# Substitutions in a minibinder against YybR

The target was YybR, a putative helix-turn-helix transcriptional regulator from Pseudomonadota.

Target sequence: MSTEIRSGCPIANTLDIVGDRWSLLILRDMFNGKKTFSEFLNSPEKITTSVLTVRLNQLSATGLVQKELYQSNPKRYQYLLTDQGRDMLPVLQEMCRWANKHMPETWVAPEKFMEKRT

Starting minibinder, 65 residues: YKERYVRRFRALLELGRERYGGNNEEFQAIAASFEEAIALAAEDEDSDEELFEFIINDFIDRAFN

Backbone model:
């Protein structure tokens, strides 16, 4: 068996996929319409290309994100949420609700984002 | 094309080691992070040339600026 888990806890298993400082922010940006590597680099948190490469690879390997060829000459790829990845939307929305309630200095989560449905 | 980008990255690593010496911790940390990214991009059958350009250009900026 090549995969190790710490326990059967669903929270622990989710953190093993998206528990770094960047993966959920990439998903946030995808829910807001970003699809290309250069678009993801244009985040307010200033992700580096090295970190972005590693995290997009991990999100793809775990099935939350998939690559799609959208231009063939020259080849260009974009990143799309899978059905599994789209199901993270309510998790992100609840993070926003919690943070806006308990850390009122955070940006108010945009209504457009909070009204999205899976 | 992947071989060209990997060779260029290795040359930049060598240049940085020569310029900053073997004991420069900041350079070593930057280099290790970018080595992982280049390796993943090279192994990925669905990578494109633009990805390598972004990675290498960012490495140059961070390591030599």
């Amino acid at each position: 068996m090549s995969t190790e888990i710490r326990s059967g806890c669903p929270i622990a298993n989710t953190l093993d996929i998206v528990g770094d400082r960047w993966s959920l922010l990439i998903l946030r940006d995808m829910f807001n319409g970003k699809k290309t590597f250069s678009e993801f680099l244009n985040s307010p948190e200033k992700i580096t290309t090295s970190v972005l490469t590693v995290r997009l690879n991990q999100l793809s390997a775990t099935g939350l994100v998939q690559k799609e060829l959208y231009q063939s000459n020259p080849k260009r790829y974009q990143y799309l949420l899978t059905d599994q990845g789209r199901d993270m939307l309510p998790v992100l929305q609840e993070m926003c609700r919690w943070a806006n309630k308990h850390m009122p200095e955070t940006w108010v989560a945009p209504e457009k984002f909070m009204e999205k449905r899976t | 094309y992947k071989e060209r980008y990997v060779r260029r990255f290795r040359a930049l690593l060598e240049l940085g080691r020569e310029r900053y010496g073997g004991n420069n911790e900041e350079f070593q940390a930057i280099a290790a992070s970018f080595e992982e990214a280049i390796a993943l991009a090279a192994e990925d059958e669905d990578s494109d040339e633009e990805l390598f350009e972004f990675i290498i250009n960012d490495f140059i900026d961070r390591a030599f600026n």

The site on YybR spanned helical surfaces around Phe37 and from Thr49 to Asn57, along with strands bearing Lys67, Arg76 and Tyr77. The binder faced it with helix 2, helix 3 and the loop between them. All structures and binding effects here were computed rather than measured, and may be mistaken. Each variant was compared with the parent sequence, meaning the best design up to that point.

## F54T

Binder Phe54, in helix 3, lay against target Phe37 and Ser38. With threonine there, predicted affinity fell steeply, and no reliable pose emerged. A short, polar, β-branched residue probably covered the target's aromatic ring poorly and suited the helix less well.

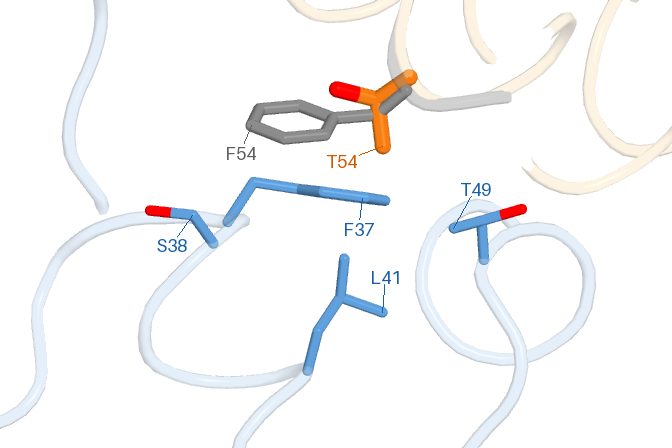
F54T laid onto the parent pose, with the old side chain gray, the new one orange, and target Phe37, Ser38, Leu41 and Thr49 blue. The close-ups each come from a single predicted structure, whose polar contacts are dashed; only those that persist from model to model count as bonds in the text.

## L40E

Glutamate replaced Leu40 of binder helix 2, which touched target Val54 and Asn57. The variant was far less likely to bind, by the model. Its placement was uncertain, plausibly because a charge had been put against the nonpolar valine.

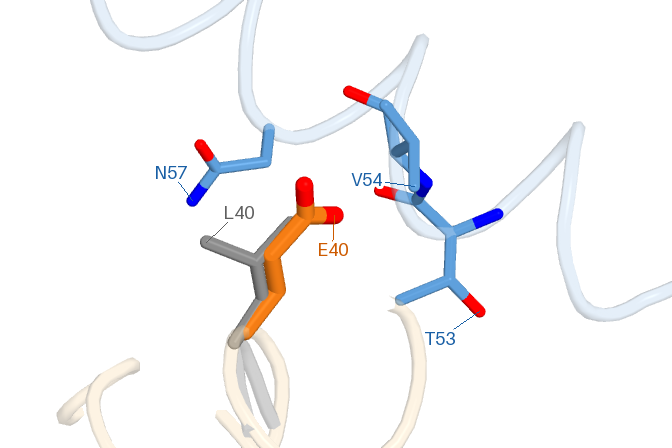
L40E overlaid on the parent pose, beside target Thr53, Val54 and Asn57.

## F54V

Binder Phe54, the neighbor of target Phe37 and Ser38, became valine. Predicted affinity decreased, and the complex had no dependable geometry. Valine resembles threonine in shape but lacks its hydroxyl, so nonpolar character alone appeared insufficient here.

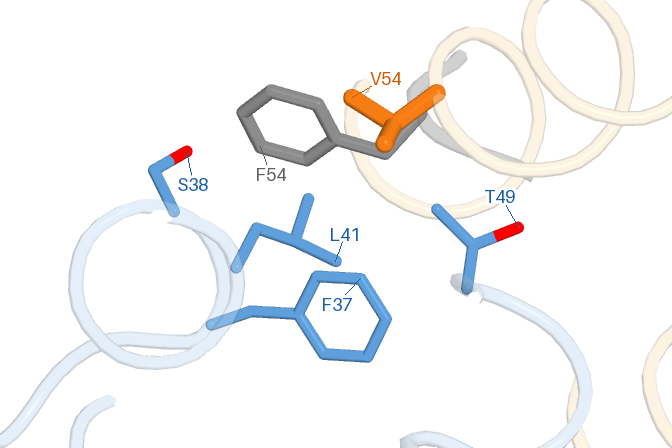
F54V with target Phe37, Ser38, Leu41 and Thr49.

## L40W

Tryptophan took the place of binder Leu40 against target Val54 and Asn57. This variant underperformed in silico and yielded no convincing pose. The indole, though hydrophobic, may have been too bulky for a space that fitted leucine.

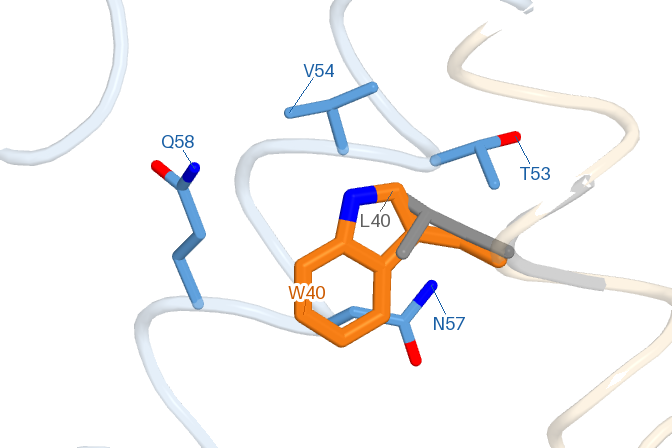
L40W near target Thr53, Val54, Asn57 and Gln58.

## L51K

Binder Leu51, a helix 3 residue touching target Phe37, became lysine. Predicted affinity was essentially unchanged, and the parent sequence was kept. The lysine reached target Phe37 and Thr53 but sat near the like charge of target Lys67, while binder Asp48 lost contact with target Lys75. Its methylene groups may have stood in for leucine.

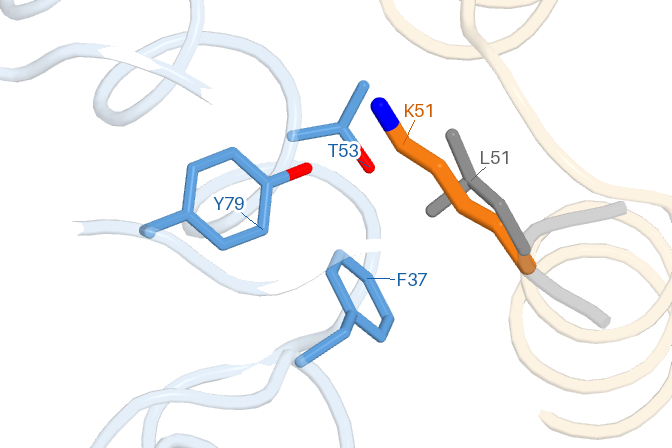
L51K among target Phe37, Thr53 and Tyr79.

## D58N

Asp58, in binder helix 3, rested against target Thr49 and hydrogen-bonded to its backbone and side chain. Changing it to asparagine made predicted affinity fall sharply, leaving no trustworthy pose. Since the two residues are nearly the same size, the carboxylate probably mattered: it is charged, and both its oxygens accept hydrogen bonds.

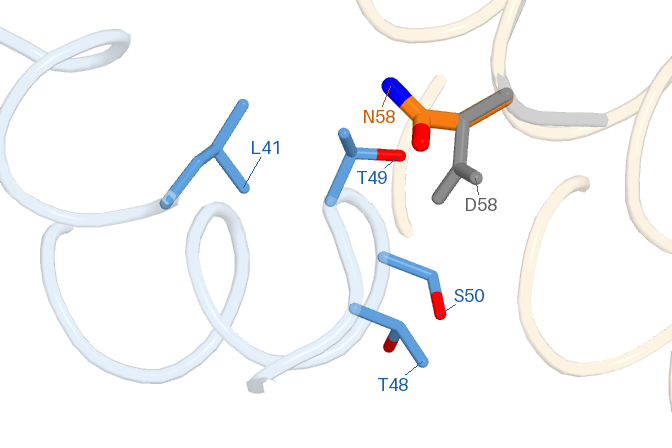
D58N superimposed on the parent pose, with target Leu41, Thr48, Thr49 and Ser50.

## D46N and F54L

Binder loop residue Asp46, which touched target Tyr77 and made a backbone hydrogen bond to Lys67, became asparagine. In the same variant, binder Phe54, beside target Phe37 and Ser38, became leucine. The pair outperformed in silico and gave the new parent sequence.

Asn46 preserved the aspartate's contacts, Leu54 retained only target Phe37, and binder Asp48 drew away from target Lys75. Neither substitution could be credited alone, but position 54 evidently did not require an aromatic ring.

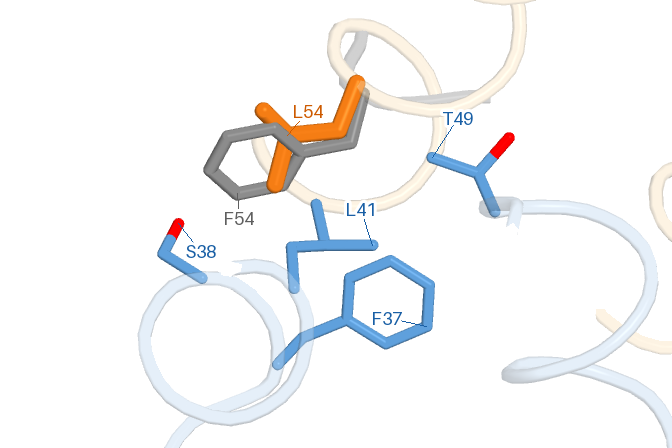
F54L facing target Phe37, Ser38, Leu41 and Thr49.

## S47V

Ser47, in the binder loop, only grazed target Lys67 and Tyr77. With valine there, predicted affinity rose, and the substitution was carried forward. Valine was just as marginal to those residues, and binder Glu50 lost its packing against target Arg76, so the contacts did not explain the gain. A β-branched side chain might have restricted the loop's shape.

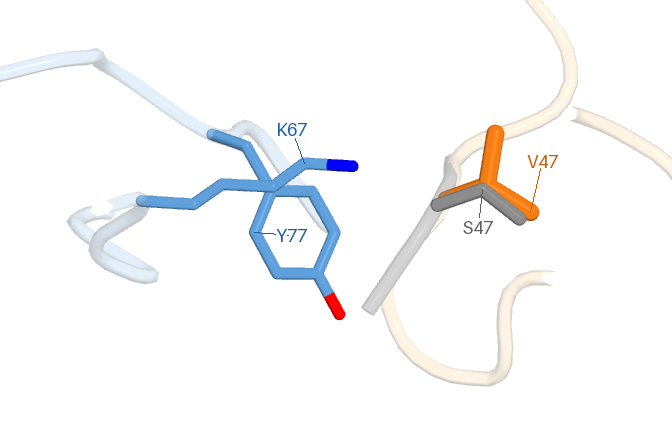
S47V beside target Lys67 and Tyr77.

## R62E

This substitution reversed the charge of binder Arg62, a helix 3 residue leaning on target Thr48. By the model, the variant was much less likely to bind. It adopted a different pose, with Glu62 hydrogen-bonded to target Ser50. Arginine's reach or positive charge, a helical turn from binder Asp58, may have supported the earlier arrangement.

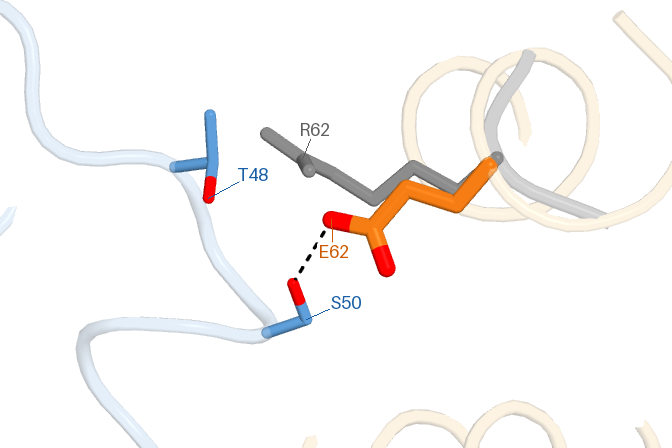
R62E with the old binder laid onto the new pose, near target Thr48 and Ser50.

## N46M

Methionine replaced binder Asn46, which contacted target Tyr77 and formed a backbone hydrogen bond to Lys67. Predicted affinity increased, making this the parent sequence. Met46 kept those interactions and also nestled against Lys67, while binder Glu50 regained its packing with target Arg76. The flexible, nonpolar side chain probably suited the lysine's hydrocarbon stem and the tyrosine ring.

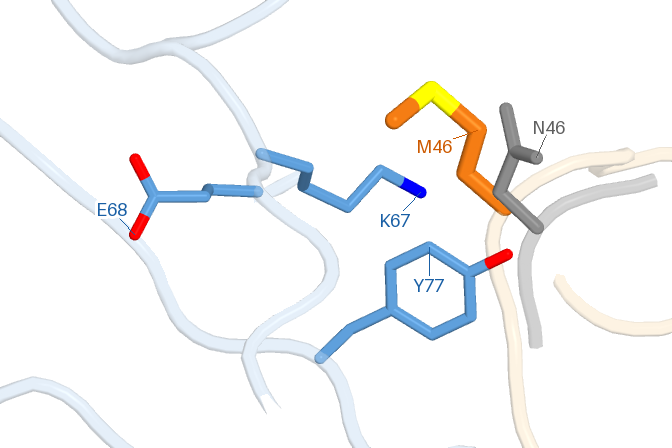
N46M alongside target Lys67, Glu68 and Tyr77.

## V47A

Binder Val47, in faint contact with target Lys67 and Tyr77, was shortened to alanine. The variant underperformed badly in silico. Alanine brushed only Lys67, and the backbone hydrogen bond between that target residue and binder Met46 disappeared. This was consistent with valine helping to position its neighbors in the loop.

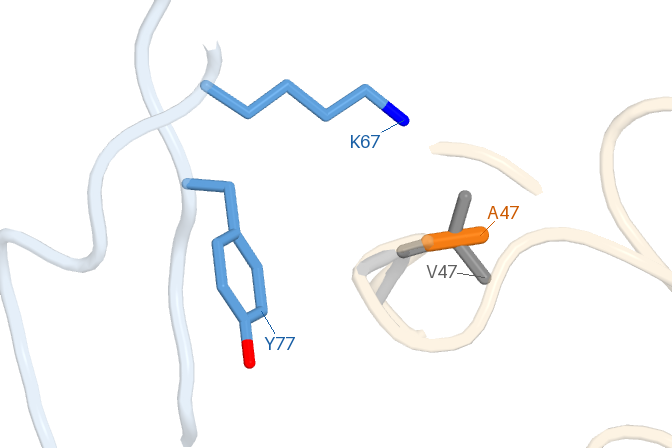
V47A next to target Lys67 and Tyr77.

## L54Y

Binder Leu54, touching target Phe37, became tyrosine. Predicted affinity held about level, so leucine stayed. Tyrosine spread across target Phe37, Ser38 and Leu41 without apparent benefit. Taken together, the variants here suggested that adequate length without β-branching mattered more than broader contact.

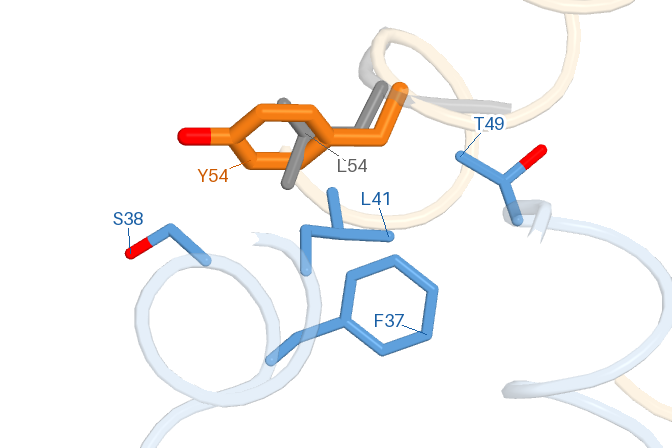
L54Y against target Phe37, Ser38, Leu41 and Thr49.

## A41E

Ala41, in binder helix 2, had no consistent contact with the target. When it became glutamate, predicted affinity fell. Binder Glu41 and Leu40 both met target Thr53, and binder Ile55 met target Thr49. However, binder Asp48 lost its contacts with target Arg76 and Tyr77, including the hydrogen bond to the tyrosine's backbone. Accommodating the larger, charged residue may have pulled the loop off the strand.

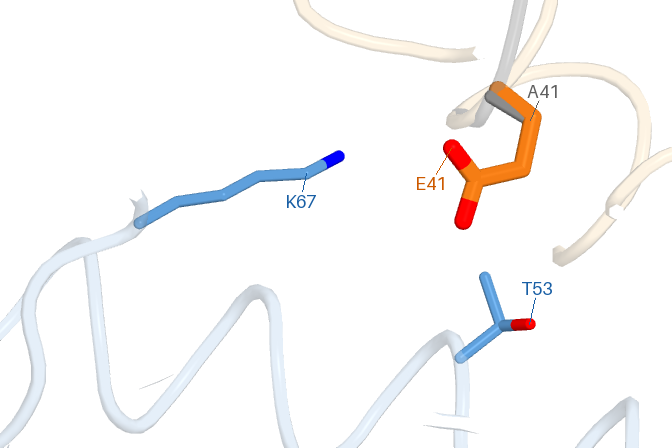
A41E with target Thr53 and Lys67.

## D58E

Binder Asp58, the hydrogen-bonding partner of target Thr49, was lengthened to glutamate. The model rated this variant less likely to bind. Glu58 maintained the hydrogen bonds and reached target Thr48, but binder Arg62 lost its own contact with Thr48. With charge conserved, the extra methylene probably worsened the local fit.

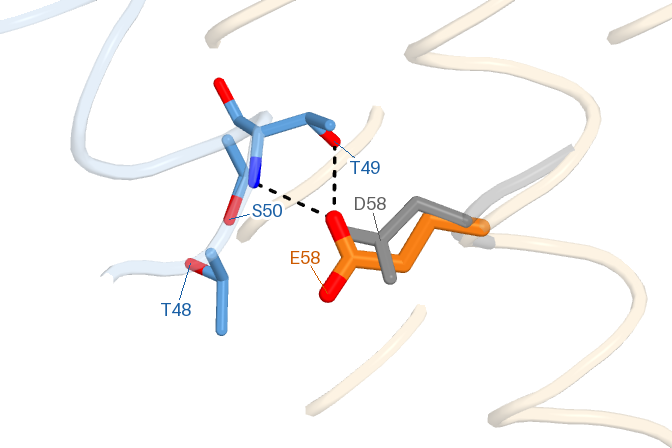
D58E beside target Thr48, Thr49 and Ser50.

## D58I

Isoleucine replaced binder Asp58 opposite target Thr49. Predicted affinity decreased greatly, and the binder could not be placed with confidence. A hydrocarbon side chain cannot accept hydrogen bonds, which likely left the threonine's polar groups without a partner.

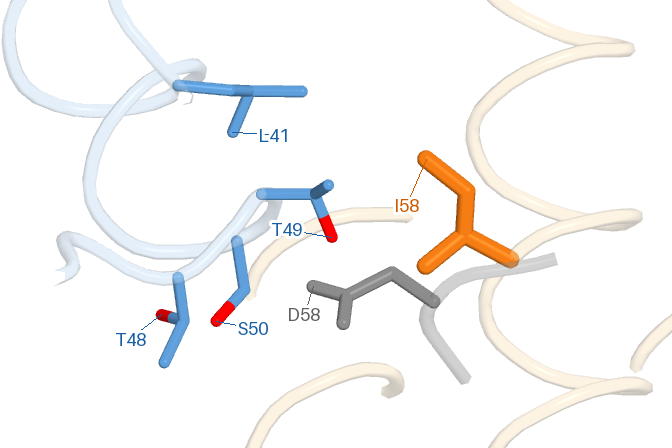
D58I near target Leu41, Thr48, Thr49 and Ser50.

## L51A

Binder Leu51, resting on target Phe37, was trimmed to alanine. Predicted affinity rose, and the variant became the parent sequence.

Ala51 still touched Phe37, but the surrounding contacts shifted. Binder Leu40 reached target Thr53, and binder Glu45 gained a backbone hydrogen bond to target Lys67 and a salt bridge to target Lys75. In exchange, Lys67 lost its salt bridge with binder Asp44 and its hydrogen bond and packing with binder Met46. The smaller side chain may have given the loop room to settle differently, which neither leucine nor lysine allowed.

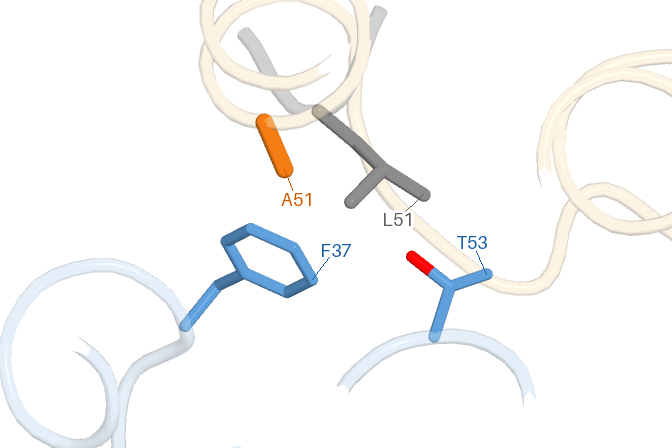
L51A facing target Phe37 and Thr53.

## V47A and D58E

Binder Val47, which by now lay against target Phe37, became alanine, and binder Asp58, hydrogen-bonded to target Thr49, became glutamate. The combination underperformed by a wide margin in silico and produced no credible pose. Each substitution had been unfavorable alone in an earlier parent sequence, so both probably contributed, though their shares could not be separated.

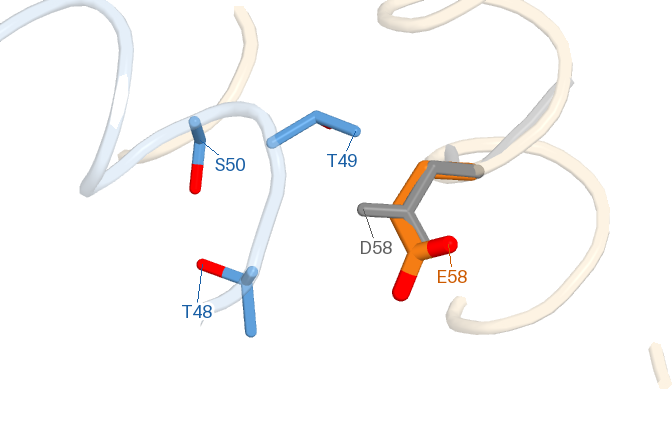
D58E in the double variant, laid onto the parent pose with target Thr48, Thr49 and Ser50.

## The final design

The best design overall was the L51A variant: YKERYVRRFRALLELGRERYGGNNEEFQAIAASFEEAIALAAEDEMVDEEAFELIINDFIDRAFN

It carried D46M (by way of asparagine), S47V, L51A and F54L. Its predicted affinity was far above that of the starting design, and its interface was modelled with confidence.

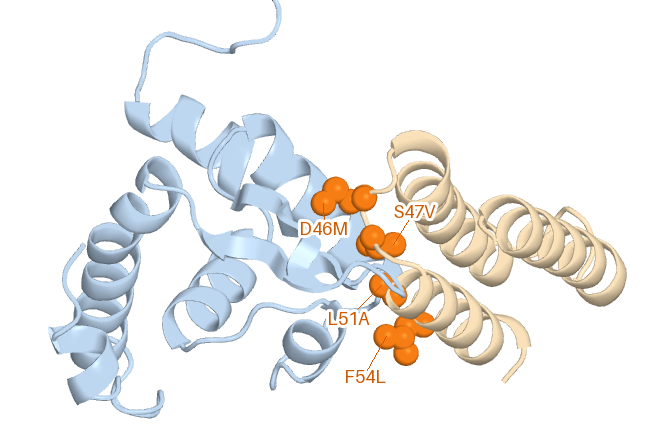
The final complex, with the target pale blue, the binder pale orange, and the side chains of D46M, S47V, L51A and F54L as orange spheres.

## What YybR wants from a binder

On binder helix 3, the predictions favored aspartate at position 58, hydrogen-bonded to target Thr49, with Arg62 beside target Thr48 and Glu50 salt-bridged to target Arg76. Target Phe37 was best served by nonpolar binder residues: Val47, a small Ala51 and Ile55. Leucine and tyrosine did about equally well at position 54, although Leu54 was no longer among the final contacts. On helix 2, the preference was for a medium-sized hydrophobic residue, Leu40, against target Thr53, Val54 and Asn57.

In the favored loop, binder Glu45 paired with target Lys75, and binder Asp48 hydrogen-bonded to the backbone of target Tyr77. Between them, next to Val47, the long nonpolar side chain of binder Met46 lay against target Leu56, Asn57 and Tyr79.

The predictions argued against an amide, a longer acid or a hydrophobic residue at binder position 58, and against glutamate at 40, 41 or 62. They also disfavored tryptophan at 40, short β-branched residues at 54, and shrinking Val47 to alanine.